Substitutions in a nanobody against a DUF4177 domain-containing protein

The target was a DUF4177 domain-containing protein from Paracoccaceae: MTSTSRLFSPALLIALLLASPAGAECFADYKAKQESPYRLHYGVMKIDSDPCTMSDSVSATVSGRLQAAGWQLLSVQSVFDESGLESRKQDAGGYFLRF

The starting nanobody, numbered sequentially along its chain: DVQLVESGGGLVQAGGSLRLSCAASGFTVSSYFMYWGRQAPGKGREWVSDIMSASGLTYYASSVKGRFTISRDNAKNTLYLQMNNLKPEDTALYYCVKFKQPNSGGILVWGQGTQVTVSS

Predicted structure:
Amino acid sequence: MTSTSRLFSPALLIALLLASPAGAECFADYKAKQESPYRLHYGVMKIDSDPCTMSDSVSATVSGRLQAAGWQLLSVQSVFDESGLESRKQDAGGYFLRF
Amino acid sequence: DVQLVESGGGLVQAGGSLRLSCAASGFTVSSYFMYWGRQAPGKGREWVSDIMSASGLTYYASSVKGRFTISRDNAKNTLYLQMNNLKPEDTALYYCVKFKQPNSGGILVWGQGTQVTVSS
């Protein structure tokens, strides 16, 4: 009997599951503008942030993606997990997870 | 015809409170992004606070957070700004703005504003 292989196999599988990346996703909502003509939008963006909290690096990420799309970041409004998506979806409209 | 009429401004001592109102007509306040802006003498326009259309989430400029509260009364079709612990730096013309988020950018509609003067 090789009890070592059975005991190690289940524990190894458990350890691999525990080592998997956390499934929690991180998001930011924001306001952005354009000049000439002046335009404003509210949007939601998926970000890579762990922990999922407000930071200068979140602001820089959001700003960089907006700039690539021709928008200037006005402010990051909040940072939140998946539970904040549904309540913001209607307001974000076409800017929901667009960039 | 779309109109925004601000009221409730006046002269107040530092530390005092005022409540501004923005009476809207020609549209439903809860269907738009609504915000308060202000312009101090010799300064540019400053965003103060807004309320999201669907979520009702509220956001504030850091200079007013914890002192000002935005709200709306859908039955009266009116936007409010409760201003507490007023400071001389809050002296400005306050105006409300409506905004709708289309794919190509929104039309901003501005009220005429109501003057708030905070004396030391």

Every structure and effect described here came from a computed model of the interface, and none was measured.

The first mutant combined F33N, Y59E and F99H, and predicted binding improved greatly over the starting nanobody. In CDR1, Phe33 had rested against target Tyr42 and Asp91, whereas Asn33 hydrogen-bonded to the Asp91 backbone. In CDR2, Glu59 stayed against target Gln77 but lost the tyrosine's hydrogen bond to Asp29. In CDR3, His99 only grazed target Leu40, where the phenylalanine had packed.

The nanobody also shifted, bringing its Tyr35 onto target Leu40 and its Trp47 onto target Lys31 and Leu74, while its Leu57 and Gln101 gave up contacts. The gain may have come from this reseating as much as from any one side chain. This mutant became the template, the best design so far and the base for further substitutions.

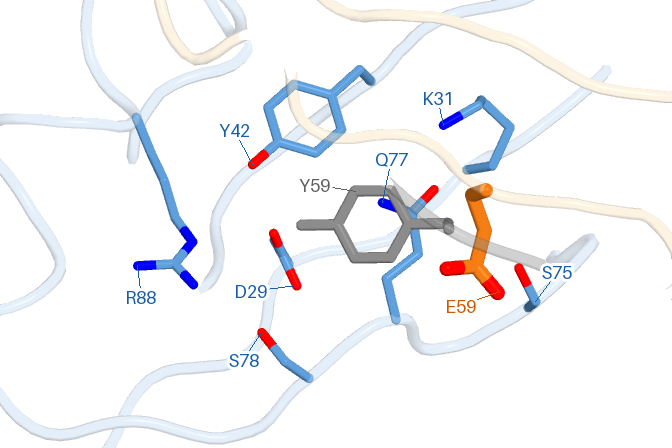
Y59E near target Asp29, Lys31 and Gln77, with the old side chain in gray, the new one in orange and target residues in blue. Only one of the repeated predictions is pictured each time, with dashes for its possible hydrogen bonds; the discussion ignores those that don't recur across predictions.

S104F with L108A, both in CDR3, pushed predicted binding sharply downward. Ser104 had only brushed target Leu40 and Tyr95, but Leu108 had lain across target Tyr38, Arg39 and Leu40. The mutant could not be placed reliably, so losing that hydrophobic cover was a plausible cause but only an inference.

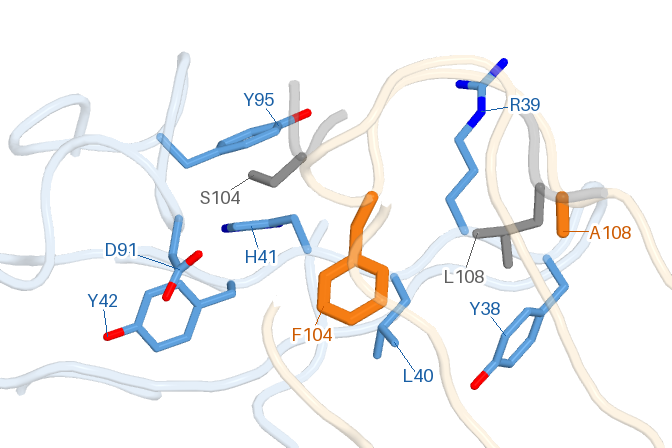
S104F and L108A with target Tyr38, Arg39, Leu40 and Tyr95.

Applied to the template, Y35R with L57Y was predicted to disfavor binding strongly. Tyr35 in CDR1 had leaned on target Lys31 and Leu40, while Leu57 in CDR2 had no lasting contact. The mutant's placement was uncertain, but an arginine at 35 would probably bring a positive charge up against that lysine.

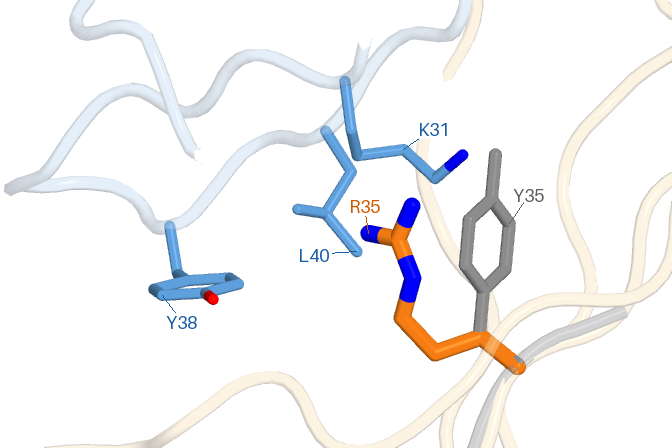
Y35R laid onto the template's pose, beside target Lys31, Tyr38 and Leu40.

With A54S and E59Y, predicted binding was essentially unchanged relative to the template, which was kept. In CDR2, Ser54 did what the alanine had done, touching target Gln90 and bonding to Asp91 through its backbone. The restored Tyr59 regained its hydrogen bond to target Asp29 and packed against Lys31, Tyr42 and Gln77. These extra contacts brought no net benefit, suggesting that Y59E had not been the main source of the earlier gain.

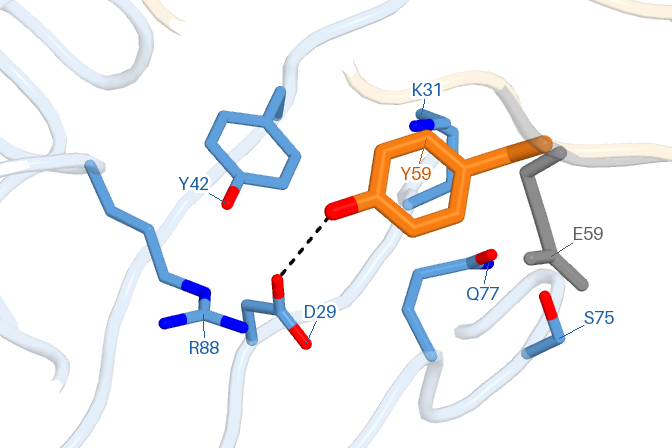
E59Y among target Asp29, Lys31, Tyr42 and Gln77.

L57T with L108F drove predicted binding far down. Thr57, like the leucine, had no persistent partner, and Phe108 covered the same target residues as Leu108, namely Tyr38, Arg39 and Leu40. The contacts did not explain the loss.

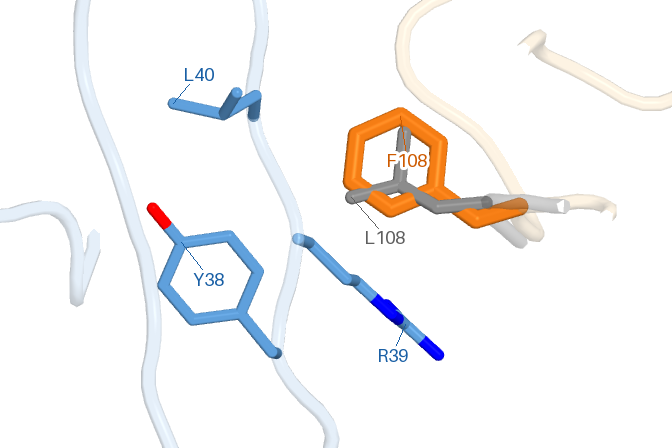
L108F against target Tyr38, Arg39 and Leu40.

On the same template, S53D, L57V and S104M heavily disfavored modelled binding. The backbone of Ser53 in CDR2 had hydrogen-bonded to target Asp91, and Asp53 now placed a second carboxylate close to that acid. Neither Val57 nor Met104 engaged the target consistently. Charge repulsion seemed the likeliest cause, although S53D was not tested alone.

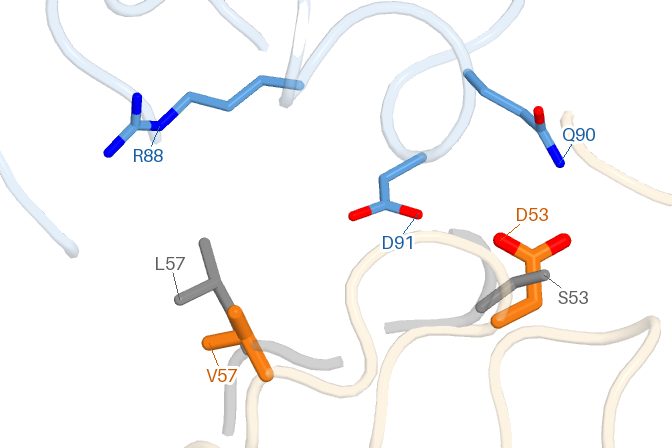
S53D and L57V near target Arg88, Gln90 and Asp91.

For the CDR3 pair G105H and L108W, predicted binding was much weaker than the template's. Gly105 had skimmed target Tyr95, and Leu108 had covered the target stretch from Tyr38 to Leu40. No trustworthy complex emerged. Both substitutions added bulk, and replacing glycine also restricts the backbone, so the loop may no longer have fitted.

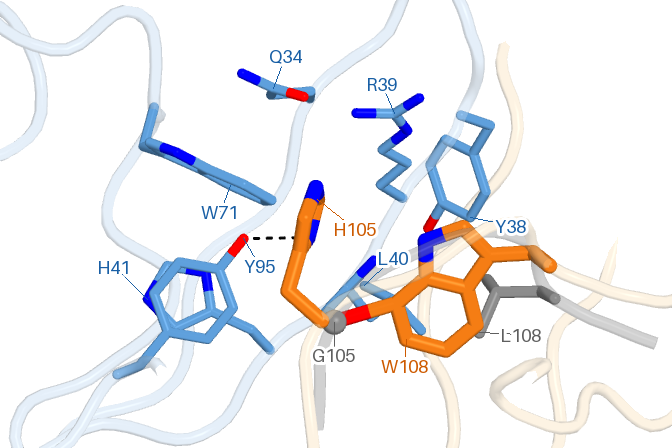
L108W and G105H with target Tyr38, Arg39, Leu40 and Tyr95.

Together, N33Q, S104N and G106F sent predicted binding steeply downward. Gln33, one methylene longer than asparagine, lost the hydrogen bond to the backbone of target Asp91 and made only glancing contacts. In CDR3, Asn104 remained marginal, and Phe106 packed against target Arg39, which the glycine had hardly reached. The reach of side chain 33 may have mattered, though losing a flexible glycine could also have been costly.

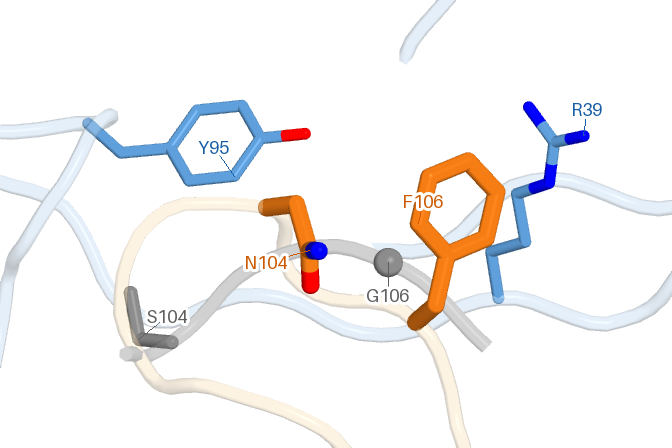
S104N and G106F near target Arg39 and Tyr95, with the template laid onto the mutant's pose.

Introduced into the template, N33Y and L57W were predicted to work strongly against binding. Tyr33 lay against target Tyr42 instead of bonding to the Asp91 backbone, and Trp57 reached target Arg88. Nanobody Ser53 gained a hydrogen bond to Asp91, but Trp47 came off target Lys31 and Leu108 off target Leu40. The larger rings appeared to buy local contact at the expense of packing elsewhere.

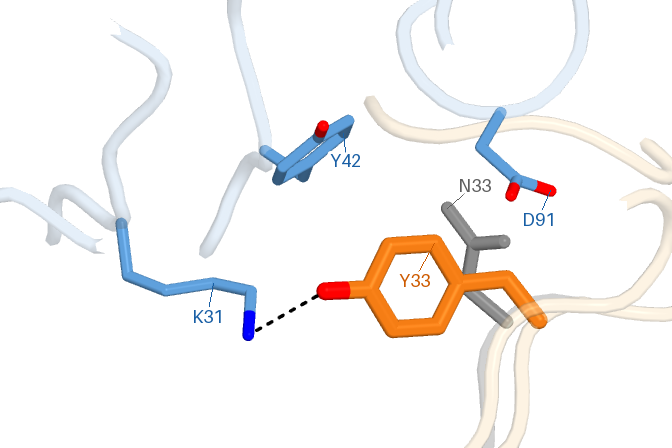
N33Y beside target Lys31, Tyr42 and Asp91.

With M52L and I107W, predicted binding improved relative to the template. Leu52 in CDR2 kept the methionine's contacts with target Tyr42 and Asp91. In CDR3, Ile107 had scarcely met target Arg39, whereas Trp107 packed against both Pro37 and Arg39. A broad indole face suits a proline ring and an arginine side chain, which made it the more visible explanation, though the less flexible leucine may also have helped. Both substitutions were carried forward.

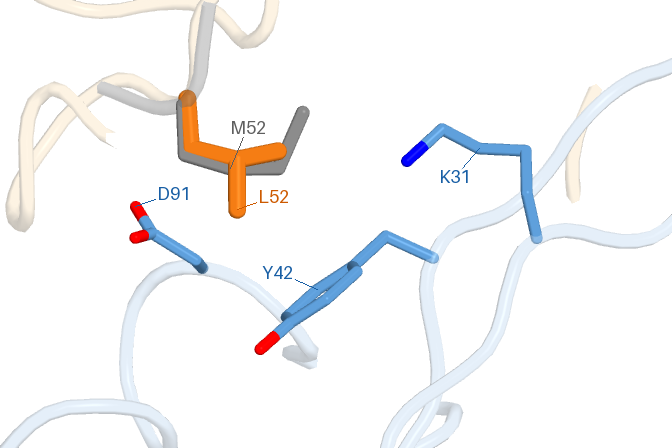
M52L beside target Lys31, Tyr42 and Asp91.

D50V with L52Y moved predicted binding downward from this new template. Asp50 in CDR2 had formed a salt bridge with target Lys31, and Val50 offered no stable contact in its place. Tyr52 kept the leucine's partners, but nanobody Tyr35 slipped off target Lys31 and framework Arg45 off target Tyr38. Taking a counter-charge from the lysine was the most probable cost.

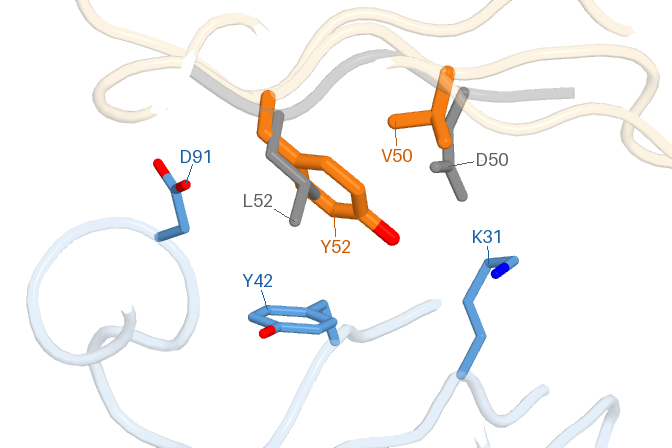
L52Y and D50V with target Lys31, Tyr42 and Asp91.

Applied to the template, L52H with A54N disfavored predicted binding. His52 still lay against target Tyr42 and Asp91, and Asn54 preserved both the contact with target Gln90 and the backbone bond to Asp91. These unchanged contacts gave no reason for the decline, although both substitutions put polar groups where nonpolar ones had packed.

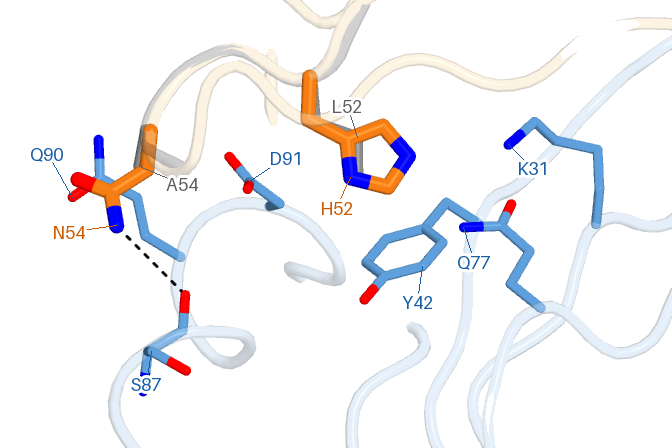
L52H and A54N near target Tyr42, Gln90 and Asp91.

For Y35D with S53G, computed binding was stronger than the template's. Tyr35 had packed against target Lys31 and Leu40, whereas Asp35 formed a salt bridge to the lysine, giving it a second acidic partner alongside nanobody Asp50. Gly53 kept the backbone bond to target Asp91, which needed no side chain. Further along CDR2, the Thr58 backbone gained a hydrogen bond to target Gln77, and Glu59 now touched and hydrogen-bonded to target Ser75. The charge pair probably helped, and the glycine may have let the loop settle. This mutant became the template.

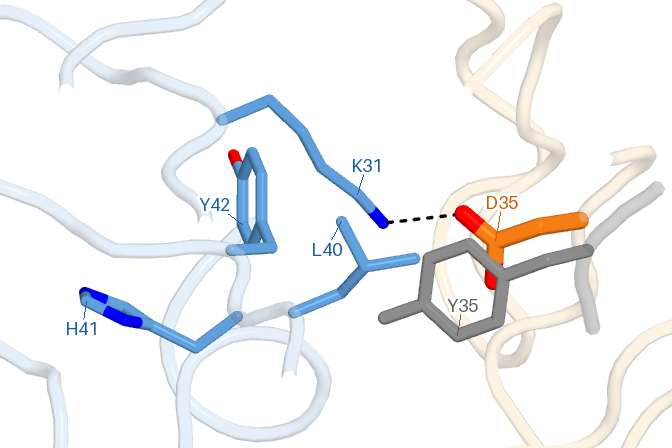
Y35D beside target Lys31 and Leu40.

N33K, S55K and H99I pushed predicted binding far downward. Asn33 and Ser55 had both hydrogen-bonded to target Asp91, and His99 by now bonded to target Lys31 while resting on Leu40. The mutant's position was too uncertain to read new contacts. Lysines might look attractive near an aspartate, but these substitutions removed three compact hydrogen-bonding side chains, whose geometry a long, flexible cation or an isoleucine would be unlikely to reproduce.

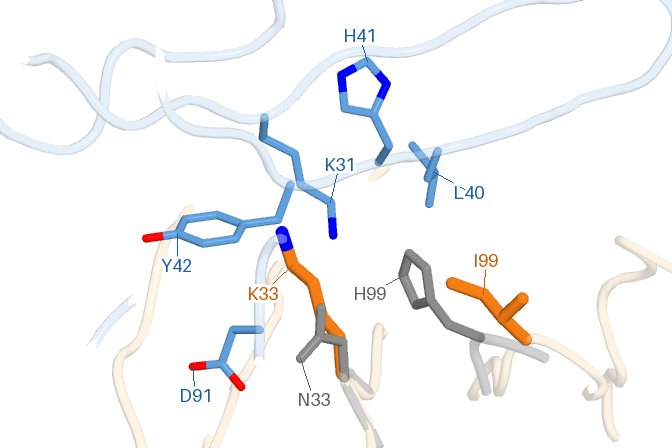
H99I and N33K laid onto the template's pose, with target Lys31, Leu40, Tyr42 and Asp91.

Made on the template, D35E with H99A was predicted to disfavor binding severely. Glu35 retained the salt bridge to target Lys31 and also reached Leu40, but Ala99 lost the histidine's hold on both. The backbone bonds from nanobody Thr58 to target Gln77 and from Gly105 to target Arg39 went too, as did the packing of Glu59 on target Ser75. Losing the imidazole probably mattered, although the longer acid could also have displaced the loops.

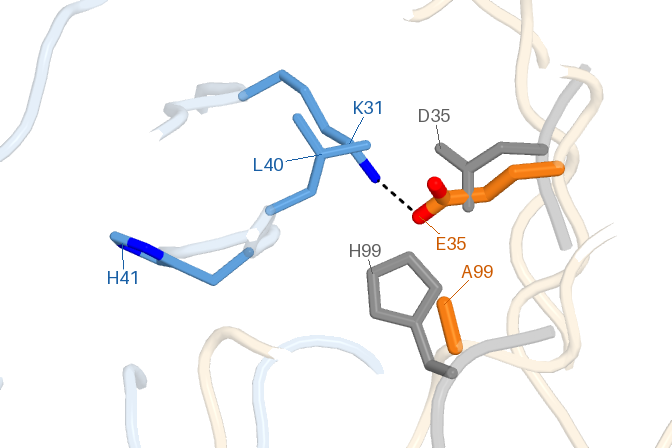
D35E and H99A with target Lys31, Leu40 and His41.

With the reversions D35Y and E59Y, predicted binding weakened greatly relative to the template. Tyr35 touched target Leu40 but could not replace the salt bridge to Lys31, and Tyr59 kept target Gln77 while losing Ser75. Nanobody Thr58 and His99 also lost their hydrogen bonds. Since Tyr59 had been tolerated earlier, suspicion fell mainly on position 35, with the caveat that Glu59 had since acquired new contacts.

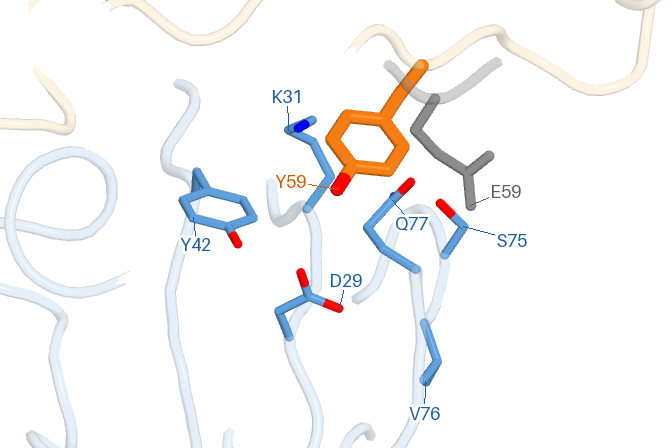
E59Y among target Asp29, Lys31, Ser75 and Gln77.

The best design carried F33N, Y35D, M52L, S53G, Y59E, F99H and I107W. Its interface was modelled with confidence, and it was predicted to bind far better than the starting nanobody.

Its sequence: DVQLVESGGGLVQAGGSLRLSCAASGFTVSSYNMDWGRQAPGKGREWVSDILGASGLTEYASSVKGRFTISRDNAKNTLYLQMNNLKPEDTALYYCVKHKQPNSGGWLVWGQGTQVTVSS

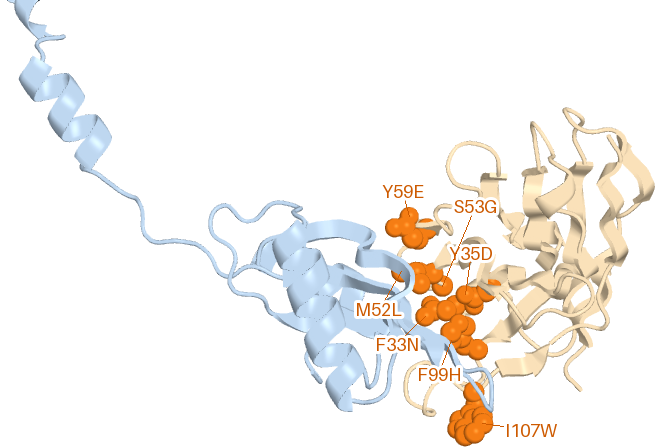
The whole final complex, with the target in pale blue, the nanobody in pale orange and the side chains that differ from the start as orange spheres.

Because substitutions always came in groups, the preferences at single positions remained inferences. Around target Lys31, the predictions favored short acids at nanobody positions 35 and 50 and a hydrogen-bonding histidine at 99, with framework Trp47 packed alongside. At target Asp91 they favored compact, neutral partners: Asn33, Ser55 and the CDR2 backbone from 53 to 55, with aliphatic Leu52 against target Tyr42. Nanobody Thr58 and Glu59 added polar contacts to the target strand bearing Ser75 and Gln77. The target stretch from Pro37 to Leu40 was best covered by Trp107 and Leu108, supported by framework Arg45 and Trp110 and by backbone bonds from Gly105 and Gly106.

The predictions argued against a positive charge beside target Lys31, an acid beside target Asp91, longer or bulkier side chains at nanobody position 33, and the removal of Asp35, Asp50 or His99. Every mutant that replaced nanobody Leu108, Leu57, Ser104, Gly105 or Gly106 also fared much worse, even where the contacts showed no reason. Overall, the predictions favored matched charges and short hydrogen-bonding groups, and added bulk accompanied a gain only at position 107.